Side-chain changes in a minibinder against a bacterial iron-molybdenum cofactor biosynthesis protein

A proline at the start of a helix marked the site on the target, a bacterial dinitrogenase iron-molybdenum cofactor biosynthesis protein. An 87-residue minibinder was modelled against this site and varied in successive rounds. Every structure and effect reported here came from computational prediction rather than measurement.

Target sequence: MKICITSQGDNLDSQVDPRFGRCKYFIIVDPETMEFEAIENPNINAFGGAGTDSAQIIASKGVEIVLTGDVGPNASRALESAGIKVITGITGSVKDIIEKYKKGDD

Starting binder sequence: SPMTFEELAEELFRLSRLAIDAFVAGDDALFRRYKNEFTRVFFQVPEEKIDEINRRIMAEIIEHAKSLSPEAAERFMESPAFDQLMI

Predicted complex (target, then binder):
């Protein structure tokens, strides 16, 4: 199972990026193994469609859950259509968020 | 009866302007309330009208933010608030 955290940097010590569609990086991690990849977001400068395009990127990686600050309605629709659950209100370091998720933070 | 597409569009424009005004005023709670209402109205838009309404809302948001000031428009469009209304 893979989860995605929107991030301001390319590693687990980075801070969460509160934006989904125009976040700087997608950190995609398997919380059981802690193996991760960082994807630089090509949509960081988009003026429209960023939420939909970003949803397609993480869907192509087999992501099941996104943890982010908040999403707009287009991103929400696209993520739902891809079967990806969204958890909002996320702040702090990526590593801390992964650890909270592993402890069953529903 | 359900709102027409043009009635939905007018309500979305109104809510987007109110949300931007709240953001510029630094009123995070008020911004969040208008953003939540915007989202509820947005989900009433028929699927086949989504591309059209997105183009129209984008134009409205940009025009309104610029009308407040160049600095406010830049700050808003670079902020997560823009992502929450537009993207």
């Amino acid at each position: 199972m893979k989860i995605c955290i929107t991030s301001q940097g390319d590693n687990l010590d980075s801070q969460v990026d509160p934006r989904f569609g125009r976040c700087k990086y997608f950190i995609i991690v398997d919380p059981e193994t802690m193996e991760f990849e960082a994807i630089e977001n090509p949509n960081i400068n988009a003026f429209g469609g960023a939420g939909t395009d970003s949803a397609q990127i993480i869907a192509s990686k087999g992501v099941e859950i996104v943890l982010t600050g908040d999403v707009g309605p287009n991103a929400s629709r696209a993520l739902e259509s891809a079967g990806i659950k969204v958890i909002t209100g996320i702040t702090g370091s990526v590593k801390d968020i992964i650890e909270k998720y592993k402890k069953g933070d529903d | 009866s359900p709102m027409t597409f043009e009635e939905l569009a007018e309500e979305l424009f109104r809510l987007s302007r109110l949300a931007i005004d709240a953001f510029v005023a630094g009123d995070d709670a008020l911004f969040r309330r208008y953003k939540n209402e915007f989202t509820r109205v947005f989900f009433q838009v028929p699927e086949e009208k989504i591309d059209e309404i997105n183009r129209r809302i984008m134009a409205e948001i940009i025009e309104h933010a610029k009308s407040l000031s160049p600095e406010a428009a830049e700050r808003f469009m670079e902020s997560p608030a823009f992502d929450q209304l537009m993207i």

The proline, target P73, lay against F38, F42 and F43 of the binder's second helix. Nearby, binder K35 formed a salt bridge with target D70, and binder N54 hydrogen-bonded to target N74. The binder's fifth helix met the target loop carrying P18, R19 and R22.

When I87Y was applied in round 1, predicted binding stayed about the same, and the starting design was retained. The binder's terminal isoleucine had rested against target R22 and A50, with a backbone hydrogen bond to A75. Tyrosine kept these contacts and also reached G48, but the larger ring brought no evident benefit.

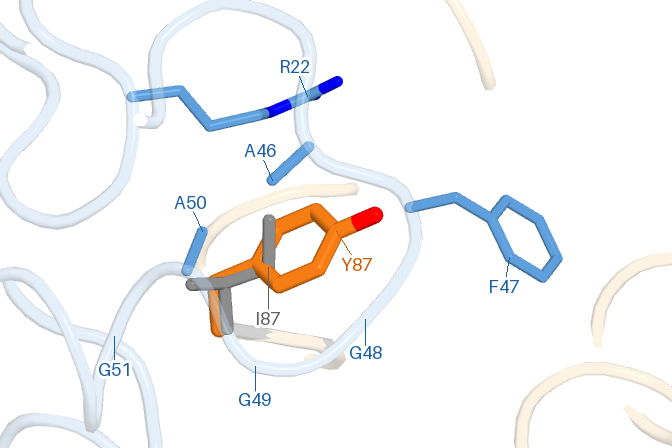
I87Y near target R22, G48 and A50, with the old side chain gray, the new one orange and target residues blue. Dashes in these pictures mark polar contacts in a single prediction; the text follows the consensus of the predictions, so the two can differ.

Round 2 introduced S79E/F82A, with an unfavorable predicted effect on binding. Both binder residues had engaged target R22, S79 through its backbone and F82 through packing. The variant could not be placed reliably on the target. Losing the ring beside the arginine may have mattered, but neither change was tested alone.

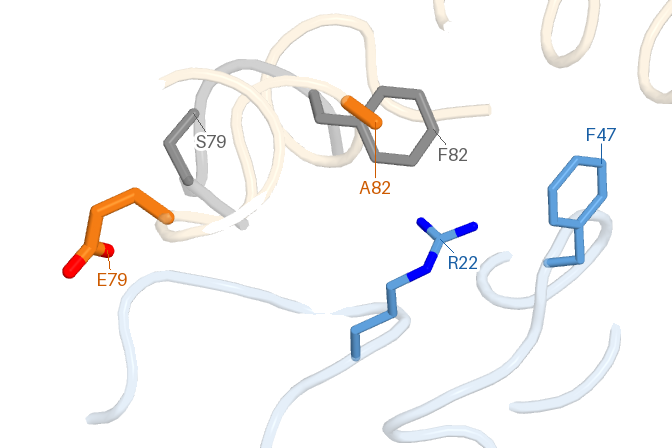
S79E/F82A with target R22 and F47.

In the H64Y/I87T variant of round 3, the predicted interaction was greatly strengthened, making this the best design so far. Position 64, in the third helix, had no lasting target contact with either side chain. T87 still packed against target R22 and A50, while its backbone bonded to N74 instead of A75, and binder M86 lost its bond to N74. Binder K35, D83 and Q84 gained hydrogen bonds to the target backbone at V71, F20 and P18, respectively. The gain could not be assigned to either change.

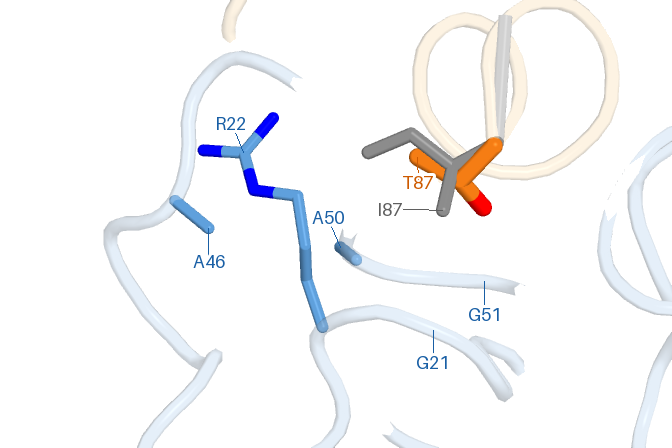
I87T with target R22, A50 and G51.

Round 4 assessed R32Q, whose predicted binding was weaker than that of the best design so far. In that design, R32 of the second helix formed a salt bridge with target D70. Neutral glutamine only grazed the aspartate, and binder K35 lost its bond to V71, suggesting that the positive charge helped seat this helix.

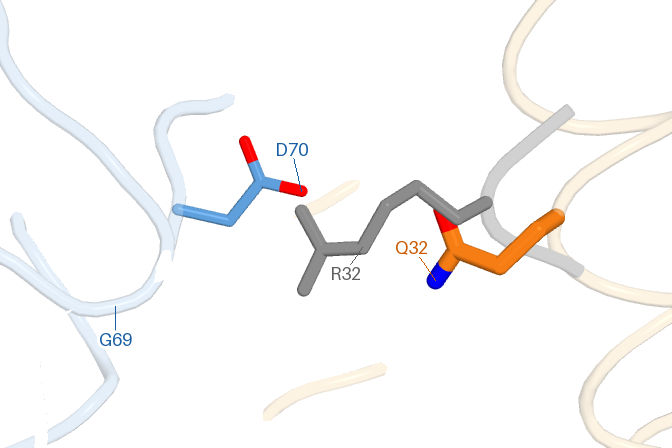
R32Q with target G69 and D70.

Next to the best design so far, the I62Y variant of round 5 was predicted to bind far worse. Neither side chain at this third-helix position touched the target consistently. However, binder P80 lost target P18, and binder D83 lost its bonds to the F20 and R22 backbone. The bulkier ring may have disturbed the binder's own packing.

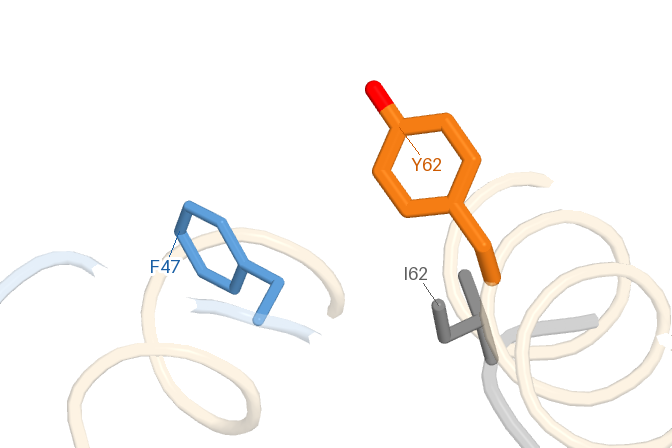
I62Y with target F47.

In round 6, K35L sharply reduced predicted binding. The second-helix lysine had paired with target D70 and hydrogen-bonded to the V71 backbone. Leucine could do neither, which probably explained why no dependable binding arrangement emerged.

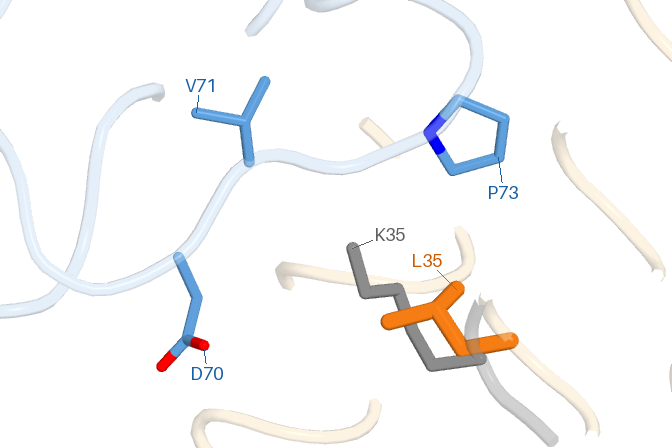
K35L with target D70, V71 and P73.

When T39I was applied in round 7, modelled binding weakened greatly. Both threonine and isoleucine lay against target P73 from the second helix, but binder K35 lost its V71 bond and binder P80 left target P18 and R19. The larger side chain may have shifted the binder at a spot with little spare room.

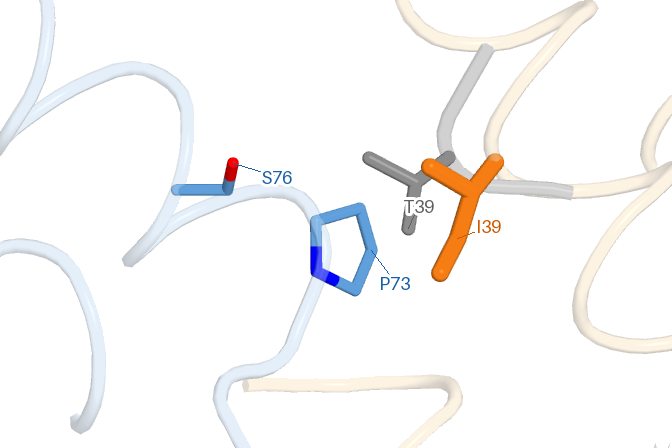
T39I with target P73 and S76.

The predicted effect of D83Q in round 8 was strongly unfavorable. From the fifth helix, D83 had packed against target R19 and R22 and hydrogen-bonded to the F20 and R22 backbone. The variant had no reliable placement. A short acidic side chain presumably suited this arginine-rich loop better than a longer, neutral amide.

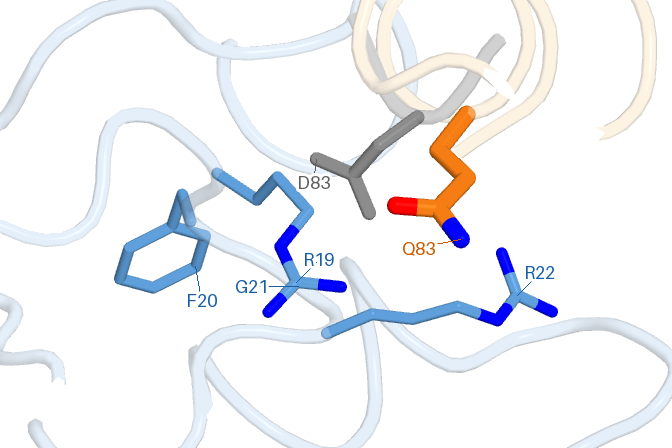
D83Q with target R19, F20 and R22.

In the Q84A variant of round 9, the predicted interaction was strengthened, and it became the best design so far. Alanine kept this fifth-helix position against target D70 but gave up the bond to the P18 backbone. Binder D83 also lost its bonds to the loop backbone, and T87 left target R22. These losses did not explain the gain, although a small, helix-favoring residue may have fitted more easily.

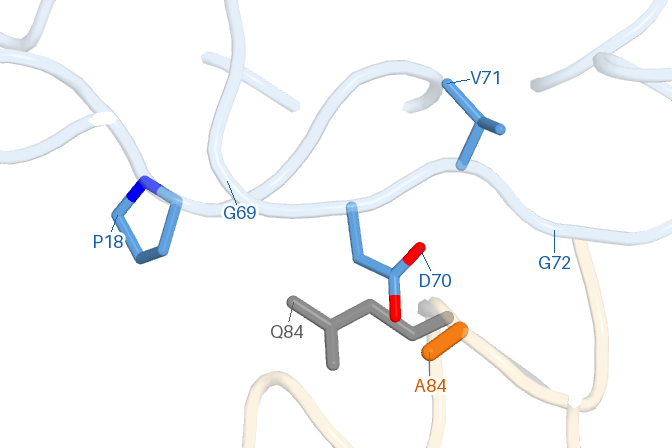
Q84A with target P18, D70 and V71.

Round 10 examined R32A, for which computed binding was weaker than that of the best design so far. The salt bridge to target D70 disappeared, as did the packing of binder A84 against that residue. As with glutamine, the missing charge was the likely cause.

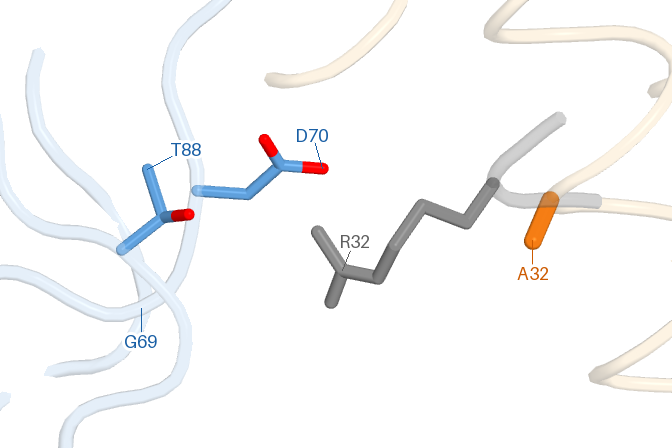
R32A with target G69, D70 and T88.

Compared with the best design so far, the L85K variant of round 11 was expected to bind far worse. L85, in the fifth helix, had only brushed target P73, yet the variant could not be positioned with confidence. So slight a contact explained little. Lysine may have disrupted hydrophobic packing within the binder or been repelled by the target's arginines.

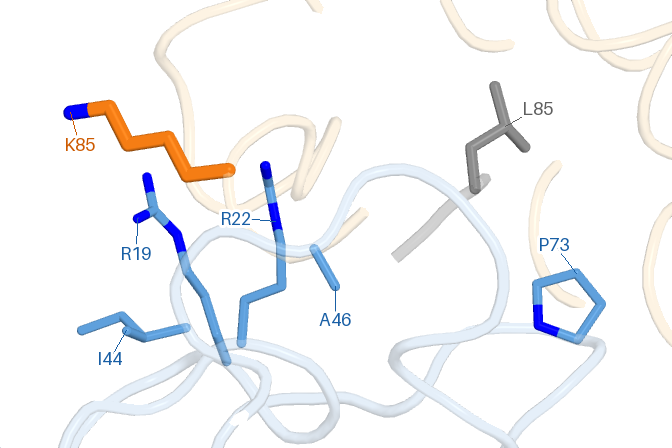
L85K laid onto the earlier design's pose, with target R19, R22 and P73.

In round 12, N54T greatly reduced predicted binding. The third-helix asparagine had hydrogen-bonded to target N74, and with threonine the model found no dependable complex. The shorter, branched side chain probably could not reproduce the amide's reach and bonding geometry.

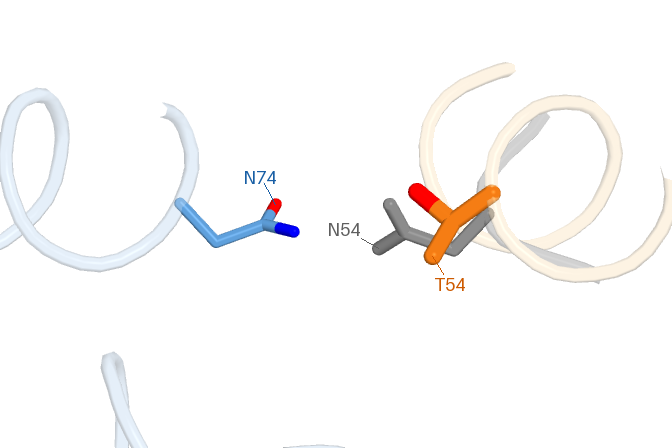
N54T with target N74.

When T87N was applied in round 13, predicted binding weakened. Asparagine kept the terminal backbone bonds to target N74 and A75, and added packing and a hydrogen bond at A50. Elsewhere, binder M77 and S79 gained backbone bonds to target R22, while binder V45 lost its bond to R77. The added contacts thus brought no net benefit, and the cause of the decline remained unclear.

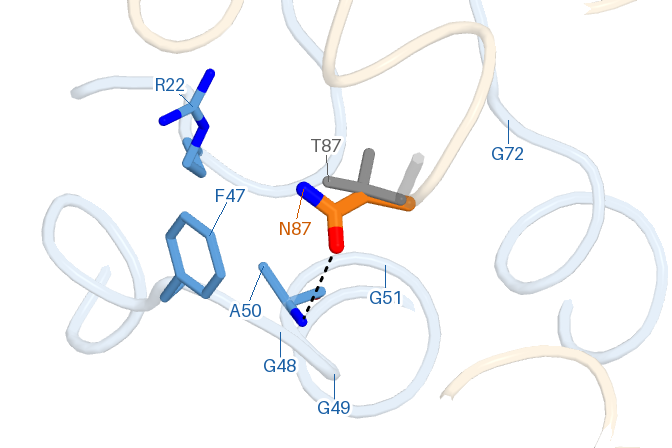
T87N with target G48, A50 and G51.

Round 14 introduced V45D, with a strongly unfavorable predicted effect. This binder loop residue had bonded to target R77 through its backbone. Aspartate made no lasting target contact, and binder T87 lost its bond to N74. Because the original contact used the backbone, the change may have acted by altering the loop's shape.

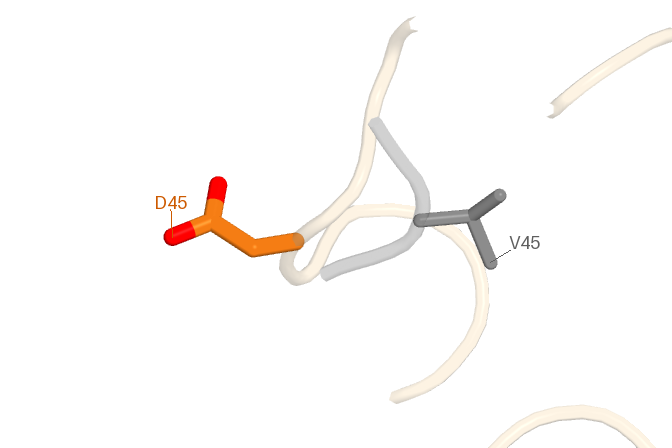
V45D, with the old binder laid onto the new pose and no target residue close enough to be drawn.

In the R32Y/N54L variant of round 15, the predicted interaction was greatly weakened, and no trustworthy placement emerged. The changes removed the groups that had paired with target D70 and N74. Their shares could not be separated, although other replacements at each position had been unfavorable alone.

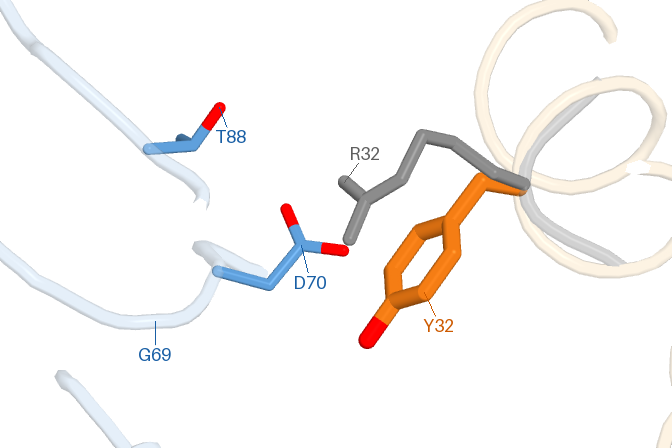
R32Y laid onto the earlier design's pose, with target G69, D70 and T88.

Round 16 assessed F43M, whose predicted binding was stronger, and it became the best design so far. Near the end of the second helix, phenylalanine had lain against target S76, R77 and E80. Methionine kept R77 and E80, while binder F42 lost contact with R77. A flexible nonpolar chain may have fitted the aliphatic stems of these charged residues better than a rigid ring.

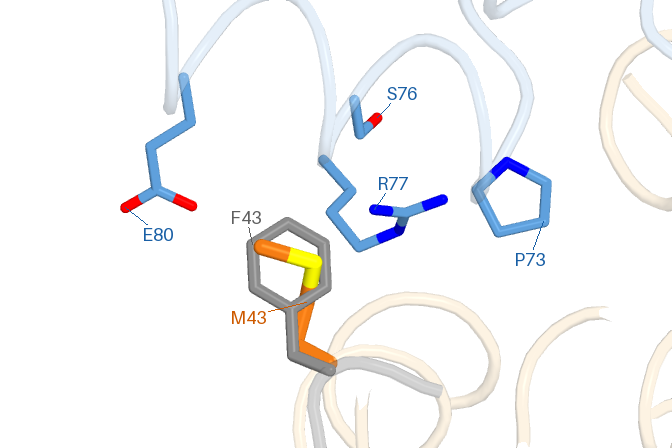
F43M with target S76, R77 and E80.

Next to the best design so far, the M43D/A84S variant of round 17 was predicted to bind far worse. D43 scarcely reached target R77 and lost E80, whereas S84 replaced packing against target D70 with a hydrogen bond. Lost nonpolar packing and repulsion from E80 were plausible causes, but the serine's effect was not isolated.

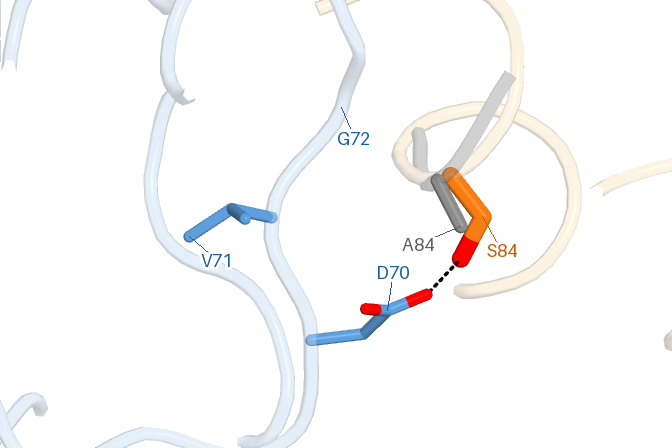
A84S with target D70, V71 and G72.

The best design overall came from round 16 and carried F43M/H64Y/Q84A/I87T. Its interface was modelled with confidence, and its predicted binding was far stronger than that of the starting design.

Final binder sequence: SPMTFEELAEELFRLSRLAIDAFVAGDDALFRRYKNEFTRVFMQVPEEKIDEINRRIMAEIIEYAKSLSPEAAERFMESPAFDALMT

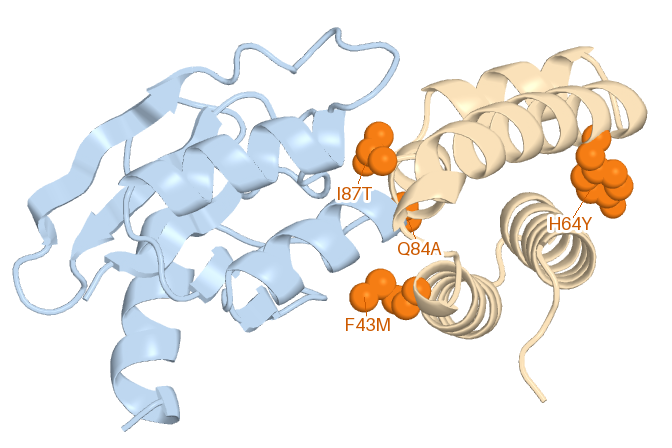
The final complex, with the target pale blue, the binder pale orange and side chains that differ from the start as orange spheres.

The predictions favored positive charges at binder positions 32 and 35 facing target D70, aspartate at 83 beside target R19 and R22, and asparagine at 54 bonding to target N74. Nonpolar contacts completed the interface: binder F38 and F42 on target P73, M43 on R77 and E80, I50 on R77, M58 on F47, and P80 on P18 and R19. Methionine was preferred to phenylalanine at 43, and alanine to glutamine at 84. At 87, whose backbone bonded to target N74 and A75, threonine was preferred to asparagine, although its original gain came together with H64Y.

The predictions argued against neutralizing the charged anchors, replacing N54, adding bulk at 39 or 62, and placing a charge at 45 or 85. They favored retaining the residues that appeared to support the binder's shape over simply adding contacts.